This design is a 93-residue minibinder aimed at a bacterial mannose-6-phosphate isomerase, an enzyme that interconverts mannose-6-phosphate and fructose-6-phosphate. Everything below, structures and outcomes alike, is a structure prediction model's opinion of the interface; nothing was measured in a lab.

Target sequence: MIKTKTVEKPWGCYTDYYRTNSVVFKRIVVNPGEELSYQLHHKREEFWYVLSGNGMLRLNSSSWYVRPGMSFHIKTNESHQLINDGDEKIIVFEMQFGTCLEDDIVRLEDKYGRQGESGMGDS

Starting binder: MNEENLTPEEKKELKKRRKEARKIIKQAKKLLKKMEKYGFSDEKLIEVVVFAILMLEFLMTMPDPEKIAIVAKDAKKLFKQLLKTYKEEKKKQ

In silico complex, binder last:
């Protein structure tokens, strides 16, 4: 069996499946009515694949409806936020690649009061 | 970075790195077919194999041979771990 660690958050949870300094593979669950922070990263890019659920992605100045099977490439310094405005969990694969540092996060908006913070390695 | 802006030397390197990534994708798809054929039910392992395939197929769209090389190196390590785990799990069936 693959050993994993699930981290509970106010908005849902995430599970790290694979982690090196260059590549991270996460499974992210966002509960109905919850959202990730509106955030960016300086040294990593992300690839997202929507496994299940429906919601909204803010990416820079654009908003996208998300559905299962859609994927998104998020480049360095691109602001992004996953929002679950639906009634089921959203489950996303997130791959990070580049220089993957847990403290490489700038929160621009955060429902949970962490705006303007960098570091501390969570969504 | 657009692929059309690459030098001939950079295009050659990109082709090389994409070929390496395609080999890994092929191996991952074979593993997934084996898991399906034998009714393998470890959902977490299946999910990781599926995600690794999606990851590498995205990688193939990048016109950046350095990024491909970095991710492919880690993808190769991950697939060795997945194949080992699959073989161990199969013995329990």
């Amino acid at each position: 069996m693959i050993k994993t660690k699930t981290v509970e958050k106010p908005w849902g949870c995430y599970t790290d499946y694979y982690r090196t300094n260059s590549v991270v593979f996460k499974r992210i669950v966002v509960n109905p009515g919850e959202e990730l922070s509106y955030q960016l990263h300086h040294k990593r890019e992300e690839f997202w694949y929507v496994l299940s659920g429906n919601g909204m992605l803010r990416l820079n100045s654009s908003s996208w409806y998300v559905r299962p099977g859609m994927s998104f490439h998020i480049k360095t310094n691109e602001s992004h936020q996953l929002i679950n405005d639906g009634d089921e969990k959203i489950i996303v694969f997130e791959m990070q690649f580049g220089t993957c540092l847990e403290d490489d996060i700038v929160r621009l908006e955060d429902k949970y009061g962490r705006q303007g913070e960098s570091g501390m390695g969570d969504s | 970075m657009n692929e059309e802006n690459l030098t001939p030397e950079e295009k050659k390197e990109l082709k090389k790195r994409r070929k390496e990534a395609r080999k890994i994708i092929k191996q991952a798809k074979k593993l997934l077919k084996k898991m399906e054929k034998y009714g393998f039910s470890d959902e977490k392992l299946i999910e990781v194999v599926v995600f690794a395939i999606l990851m590498l197929e995205f990688l193939m769209t990048m016109p950046d041979p350095e990024k491909i090389a970095i991710v492919a190196k880690d993808a190769k390590k991950l697939f060795k771990q997945l194949l080992k785990t699959y073989k161990e799990e199969k013995k329990k069936q």

The starting design met the target with its second and third helices. On helix 2, Phe51, Leu54, Met55 and Phe58 faced a greasy, aromatic-rich patch of target strands that included Phe25, Phe47, Tyr49, Phe93, Met95 and Phe97. On helix 3, Val71 touched the target's Val23 and Phe97, Leu78 rested on its Tyr18, and Asp74 hydrogen-bonded to its Tyr18 and Thr20. Two salt bridges sat among these contacts: binder Glu47 with target Arg27, and binder Lys67 with target Glu45. Each mutant below was built on the incumbent, the best design up to that point.

## Leu54 to Val and Leu78 to Glu

Swap in Leu54 to Val and Leu78 to Glu, and the binder was predicted to end up far weaker. The incumbent stayed. Leu54, on helix 2, had touched the target's Tyr49 and Phe93, while Leu78, on helix 3, had covered Tyr18. With both replaced, the model could no longer place the binder with confidence, so there were no new contacts to read. A charged Glu in place of a greasy Leu probably suited Tyr18 poorly, but this pair cannot say which replacement did the harm.

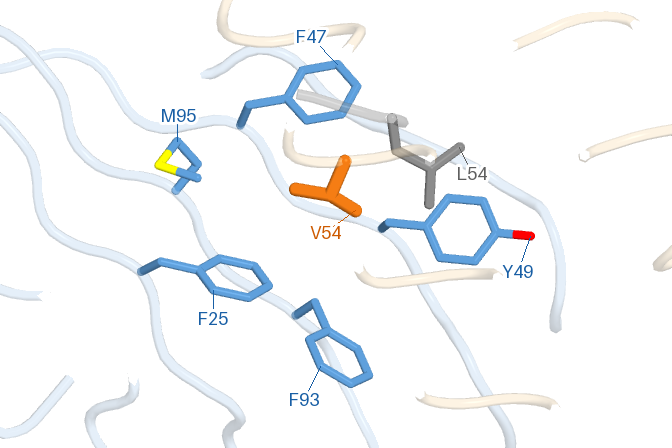
Close-up of Leu54 to Val near the target's Phe25, Phe47, Tyr49, Phe93 and Met95, with the old side chain in gray, the new one in orange and the target's residues in blue. The close-ups each come from a single predicted structure, whose polar contacts are dashed; the discussion ignores those that don't recur across predictions.

## Phe58 to Lys and Met62 to Ala

Our model estimated that Phe58 to Lys together with Met62 to Ala greatly diminished binding, so neither was kept. Phe58, on helix 2, had sat among the target's Phe47, His73 and Phe97; Lys58 held on to Phe47 alone. Met62, in the loop after that helix, had covered Phe97, and the small Ala62 had no lasting contact. Lys67 and Val71 picked up new neighbors, but Lys44 lost its hydrogen bond to the target's Thr4. The likely reason is the loss of greasy bulk from an aromatic pocket, though the two replacements were not separated.

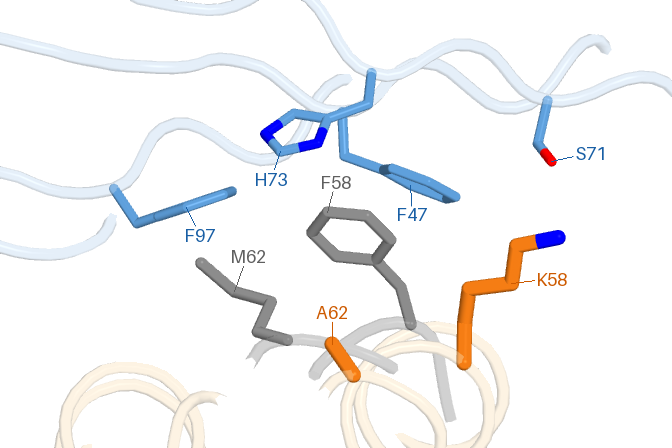
Close-up of Phe58 to Lys and Met62 to Ala, with the target's Phe47, Ser71, His73 and Phe97.

## Leu54 to Gln and Gln81 to Leu

Leu54 to Gln with Gln81 to Leu was probably a neutral change, by the model's reckoning, and the incumbent was retained. Gln54 still touched the target's Tyr49 but let go of Phe93. On helix 3, Gln81 had only brushed Tyr18, whereas Leu81 settled against the target's Ile2. Nearby, Glu47 lost its hydrogen bond to Tyr17 and its contact with Arg27, while Val48 reached Phe93 and Phe51 reached Phe47. Gains and losses may have roughly cancelled, and either replacement could be hiding an effect of the other.

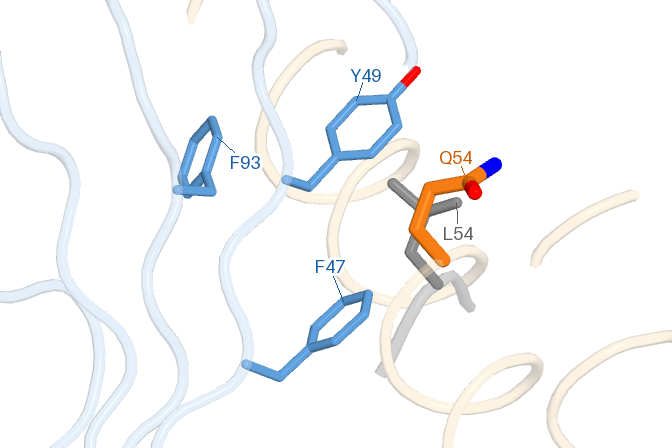
Close-up of Leu54 to Gln, with the target's Phe47, Tyr49 and Phe93.

## Val71 to Leu and Leu78 to Arg

The mutant carrying Val71 to Leu and Leu78 to Arg was predicted to bind the target less tightly than the incumbent, which therefore stood. Both residues are on helix 3. Val71 had touched the target's Val23 and Phe97, and Leu78 had touched Tyr18; neither replacement kept a steady contact, and the whole binder took up a different pose. A charged Arg in a greasy spot is a plausible cause, but the bulkier Leu71 may have contributed too.

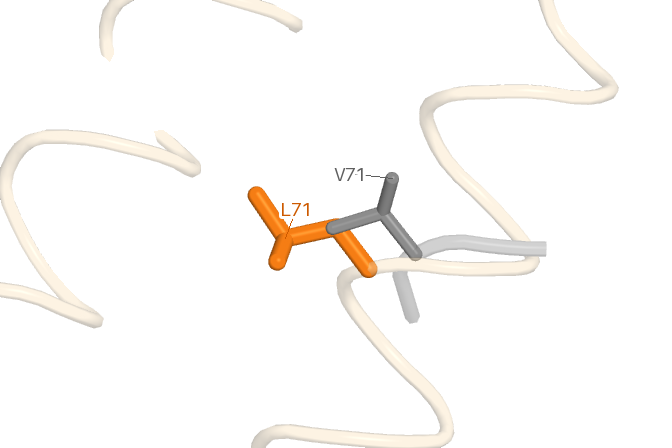
Close-up of Val71 to Leu, with the old binder laid onto the new pose and no target residue close enough to be drawn.

## Glu47 to Gly and Asp74 to Glu

There was reason to expect that Glu47 to Gly plus Asp74 to Glu made binding to the target weaker, and the incumbent was left unchanged. On helix 2, Glu47 had hydrogen-bonded to the target's Tyr17 and paired with Arg27; Gly47, with no side chain to offer, merely grazed Phe93. On helix 3, Glu74 kept a hydrogen bond to Tyr18 but lost the one to Thr20, along with the backbone bond to Tyr18. The clearest loss was the opposite-charge pairing with Arg27, though the share owed to each replacement is unknown.

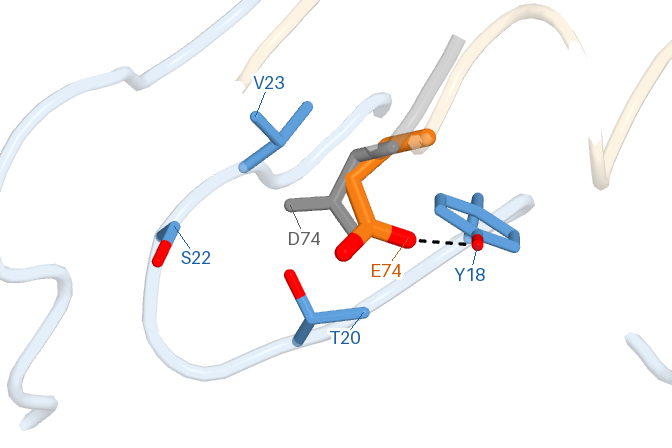
Close-up of Asp74 to Glu, with the target's Tyr18, Thr20, Ser22 and Val23.

## Lys77 to Leu

In the Lys77 to Leu mutant, the bond with the target was predicted to be as strong as in the incumbent, which was not replaced. Lys77, on helix 3, had only skimmed the target's Tyr18, and Leu77 made no lasting contact at all. Elsewhere, Lys67 gained Phe97 as Val71 lost it. With so little contact at stake, a small effect is unsurprising.

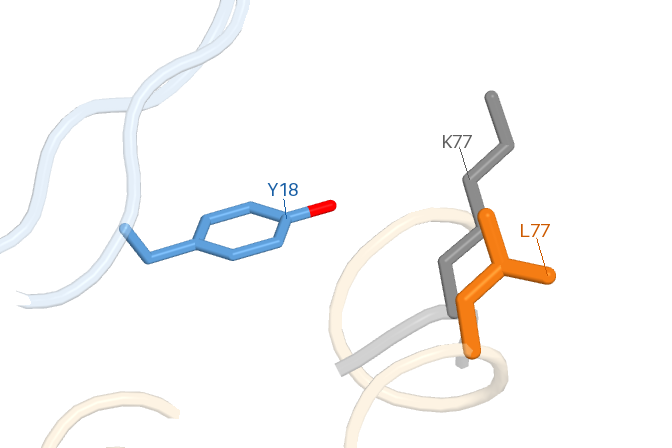
Close-up of Lys77 to Leu, with the target's Tyr18.

## Asp42 to Arg and Asp74 to Ser

Swap in Asp42 to Arg and Asp74 to Ser, and the model had the binder ending up much weaker; the incumbent survived. Asp42, in the loop before helix 2, had made only a glancing contact with the target's Met1, and Arg42 made none. Ser74 still touched Tyr18 and Val23 but gave up every hydrogen bond Asp74 had made to Tyr18 and Thr20. The pose shifted, and the hydrogen bonds from Lys44 to Thr4 and from Glu47 to Tyr17 went too. The short Ser probably reached too little, although the charge reversal at 42 may also have mattered.

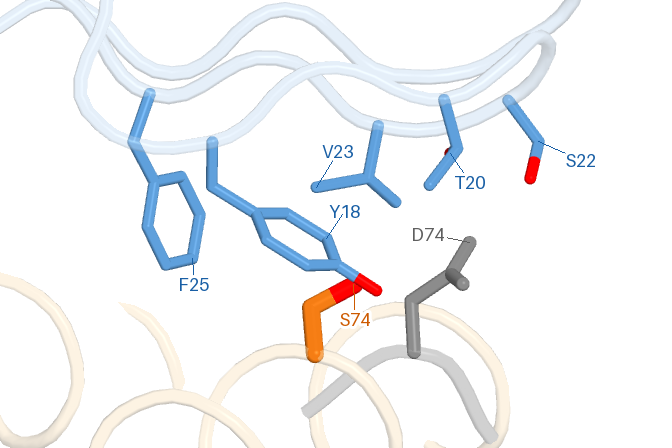
Close-up of Asp74 to Ser, with the target's Tyr18, Thr20, Ser22, Val23 and Phe25.

## Leu45 to Ile

Our model estimated that Leu45 to Ile diminished binding, and the incumbent held its place. At this helix 2 position, the contacts point the other way: Leu45 had just grazed the target's Ile2, while Ile45 sat firmly against it. Farther off, Met62 traded Phe97 for His73, and Asp74 lost its side-chain hydrogen bond to Tyr18. Those distant changes may matter, but the contacts do not really explain the result.

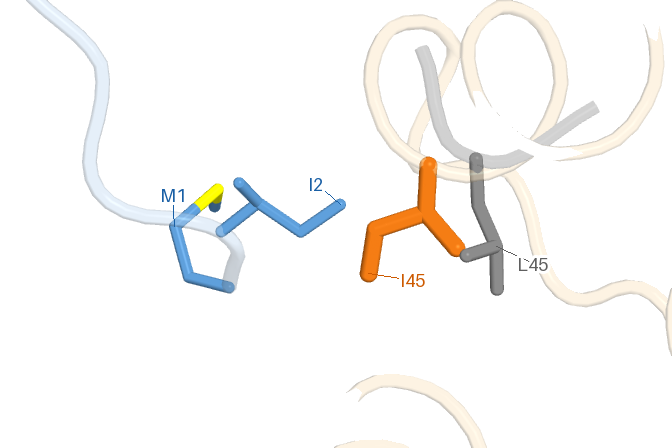
Close-up of Leu45 to Ile, with the target's Met1 and Ile2.

## Leu78 to Asp

Leu78 to Asp, tried alone, was probably a much worse choice for binding, according to the prediction, and was dropped. Leu78 had rested on the target's Tyr18. With Asp there, the model found no pose it trusted. As this was the only replacement, the predicted loss belongs to position 78, presumably because a small, charged side chain cannot replace greasy contact with an aromatic ring.

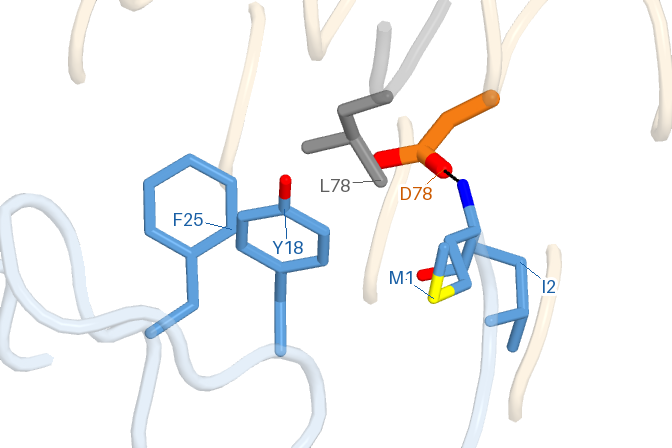
Close-up of Leu78 to Asp, with the target's Met1, Ile2, Tyr18 and Phe25.

## Phe51 to Ile and Leu78 to Glu

The mutant with Phe51 to Ile and Leu78 to Glu was expected to bind the target less tightly than the incumbent, so it went no further. On helix 2, Phe51 had touched the target's Phe25, Phe93 and Glu94; Ile51 touched Phe25 and Met95 instead. On helix 3, Glu78 had no steady partner, and the binder adopted a different pose. Charge at 78 again looks like a poor fit, while the effect of Ile51 cannot be read separately.

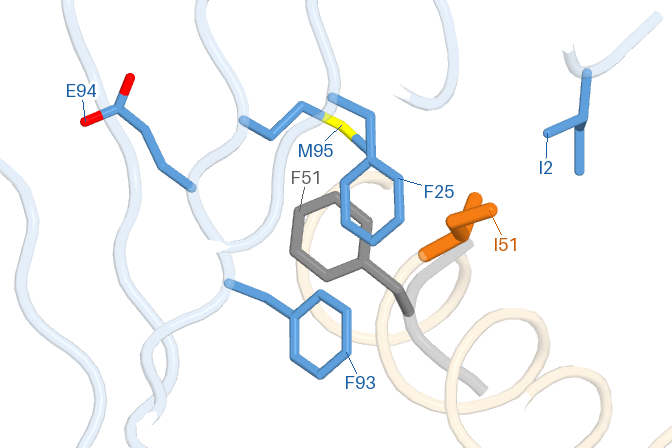
Close-up of Phe51 to Ile, with the target's Ile2, Phe25, Phe93, Glu94 and Met95.

## Ile70 to Ala and Asp74 to Gln

There was reason to expect that Ile70 to Ala with Asp74 to Gln made binding neither stronger nor weaker, and the incumbent carried on. Ile70, on helix 3, had barely met the target's Ser22, and Ala70 did not meet it at all. Gln74 kept both its backbone and side-chain hydrogen bonds to Tyr18, losing only the one to Thr20. A polar side chain that still hydrogen-bonds to Tyr18 may be enough here, even without a negative charge.

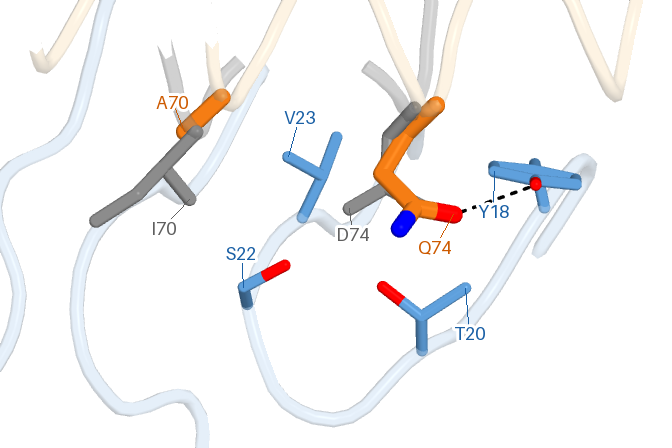
Close-up of Asp74 to Gln and Ile70 to Ala, with the target's Tyr18, Thr20, Ser22 and Val23.

## Lys77 to Asp

In the Lys77 to Asp mutant, the bond with the target was modelled as being as strong as in the incumbent, which stayed in place. Asp77 gained a hydrogen bond to the target's Tyr18, but Asp74, on the same helix, lost its own side-chain bond to that residue. One bond seems to have been exchanged for another.

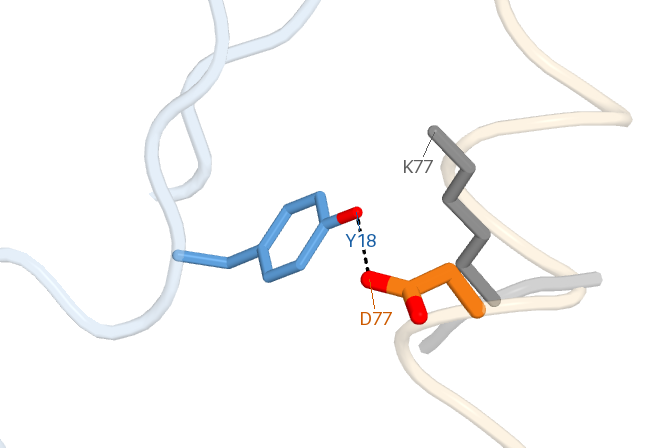
Close-up of Lys77 to Asp, with the target's Tyr18.

## Leu78 to Phe

Swap in Leu78 to Phe, and the binder was predicted to end up stronger; this mutant became the new incumbent. Leu78 had touched only the target's Tyr18, whereas Phe78 reached Tyr17, Tyr18 and Phe25. Lys44 also gained Met1, and Gln81 gained Tyr18, while Glu47 lost its hydrogen bond to Tyr17. The larger aromatic side chain probably covered more of this aromatic corner.

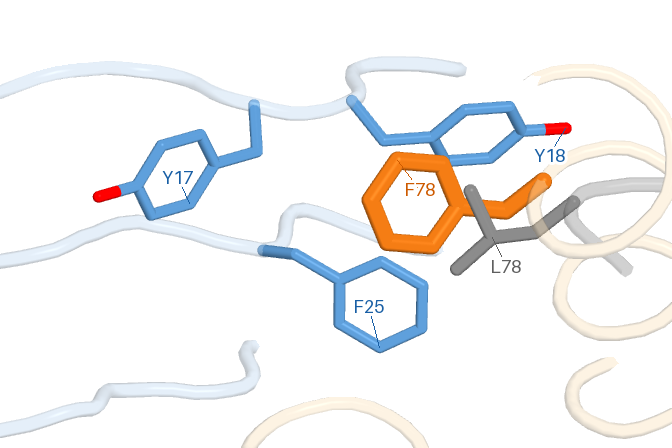
Close-up of Leu78 to Phe, with the target's Tyr17, Tyr18 and Phe25.

## Val71 to Arg

Our model estimated that Val71 to Arg, made on the Phe78 design, greatly diminished binding, and the incumbent was kept. Val71 had been touching the target's Val23, Met95 and Phe97 from helix 3. With Arg71, no trustworthy pose emerged. A long, charged side chain was probably out of place among those greasy neighbors.

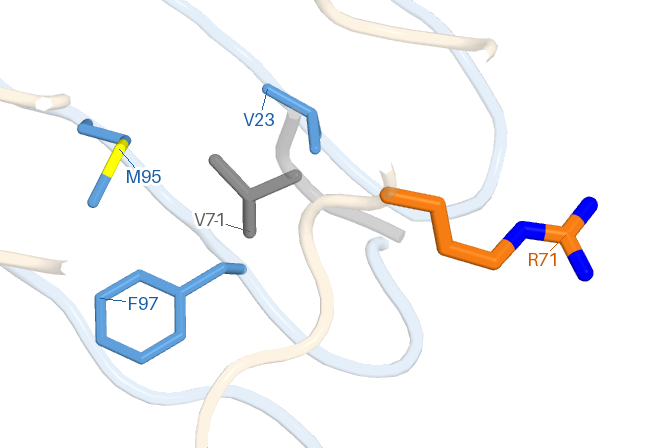
Close-up of Val71 to Arg, with the target's Val23, Met95 and Phe97.

## Leu54 to Ile and Met55 to Phe

Leu54 to Ile joined with Met55 to Phe was probably a change for the better, in the model's view, and both replacements were carried forward in a new incumbent. On helix 2, Leu54 had touched the target's Tyr49, and Ile54 added Phe47. Met55 had touched Phe25 and Met95; Phe55 kept Met95 and took up Phe47 and Phe97. Phe51 gained Phe47 and Tyr49, although Glu47 lost its salt bridge with Arg27. Greater greasy coverage is the likely reason, with the credit shared between the two.

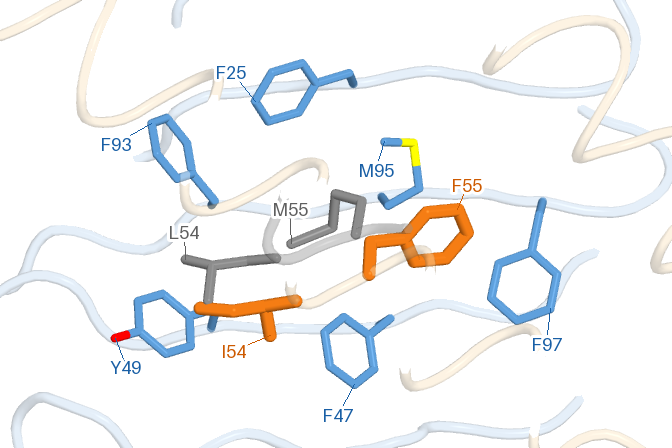
Close-up of Met55 to Phe and Leu54 to Ile, with the target's Phe25, Phe47, Tyr49, Phe93, Met95 and Phe97.

## Lys77 to Asp, on the newer design

The Lys77 to Asp mutant, now rebuilt on the latest incumbent, was predicted to bind the target as well as that design did, and it was not adopted. Asp77 again hydrogen-bonded to the target's Tyr18 and also rested against it, where Lys77 had only skimmed it. The added contact brought no predicted gain, and the contacts do not show why.

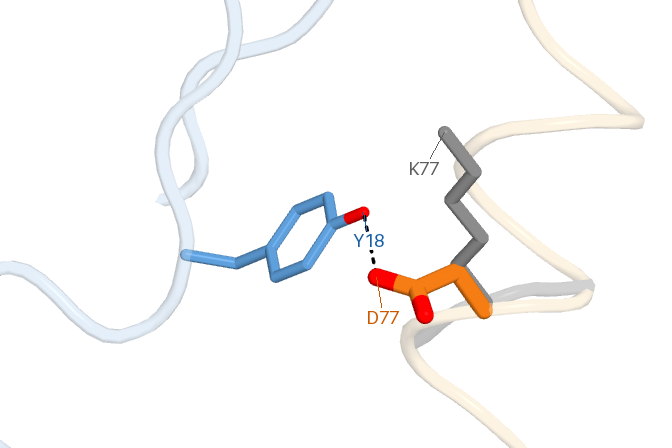
Close-up of Lys77 to Asp, with the target's Tyr18.

## The final design and what this target wants

The best design overall was the one carrying Leu54 to Ile, Met55 to Phe and Leu78 to Phe. It was predicted to bind far better than the starting design, with a confidently modelled interface.

Final binder: MNEENLTPEEKKELKKRRKEARKIIKQAKKLLKKMEKYGFSDEKLIEVVVFAIIFLEFLMTMPDPEKIAIVAKDAKKFFKQLLKTYKEEKKKQ

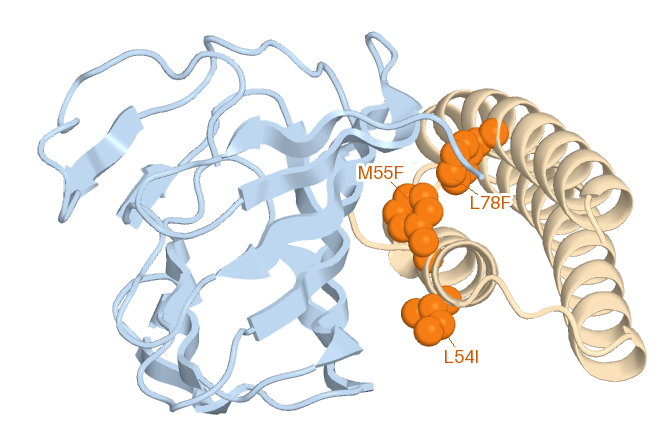
The whole final complex, with the target in pale blue, the binder in pale orange and the side chains that differ from the start as orange spheres.

The predictions favor a binder that lays greasy, often aromatic side chains over the target's aromatic strands. On helix 2, that work falls to positions 51, 54, 55 and 58, which together cover Phe25, Phe47, Tyr49, Phe93, Met95 and Phe97. Ile54 and Phe55 did well as a pair, while Gln54 was tolerated alongside Leu81. Lys58 fared badly, though only in company with Ala62.

On helix 3, position 78 gives the clearest lesson. Phe was favored over Leu beside Tyr18, Asp alone was strongly disfavored, and Glu and Arg appeared only in mutants that did worse. Position 71 wants a modest greasy residue such as Val: Arg alone was strongly disfavored, and Leu remains uncertain because it came with Arg78. Position 74 seems to want a polar side chain that can hydrogen-bond to Tyr18. Asp served well and Gln was tolerated, while Ser and Glu appeared only in weaker mutants that carried a second change.

Position 77, at the edge, accepted Lys, Leu or Asp with little predicted effect, so it offers freedom rather than leverage. Leu45 is better left alone, for reasons the contacts do not reveal. Above all, the predictions advise against placing charge where the binder meets the greasy patch.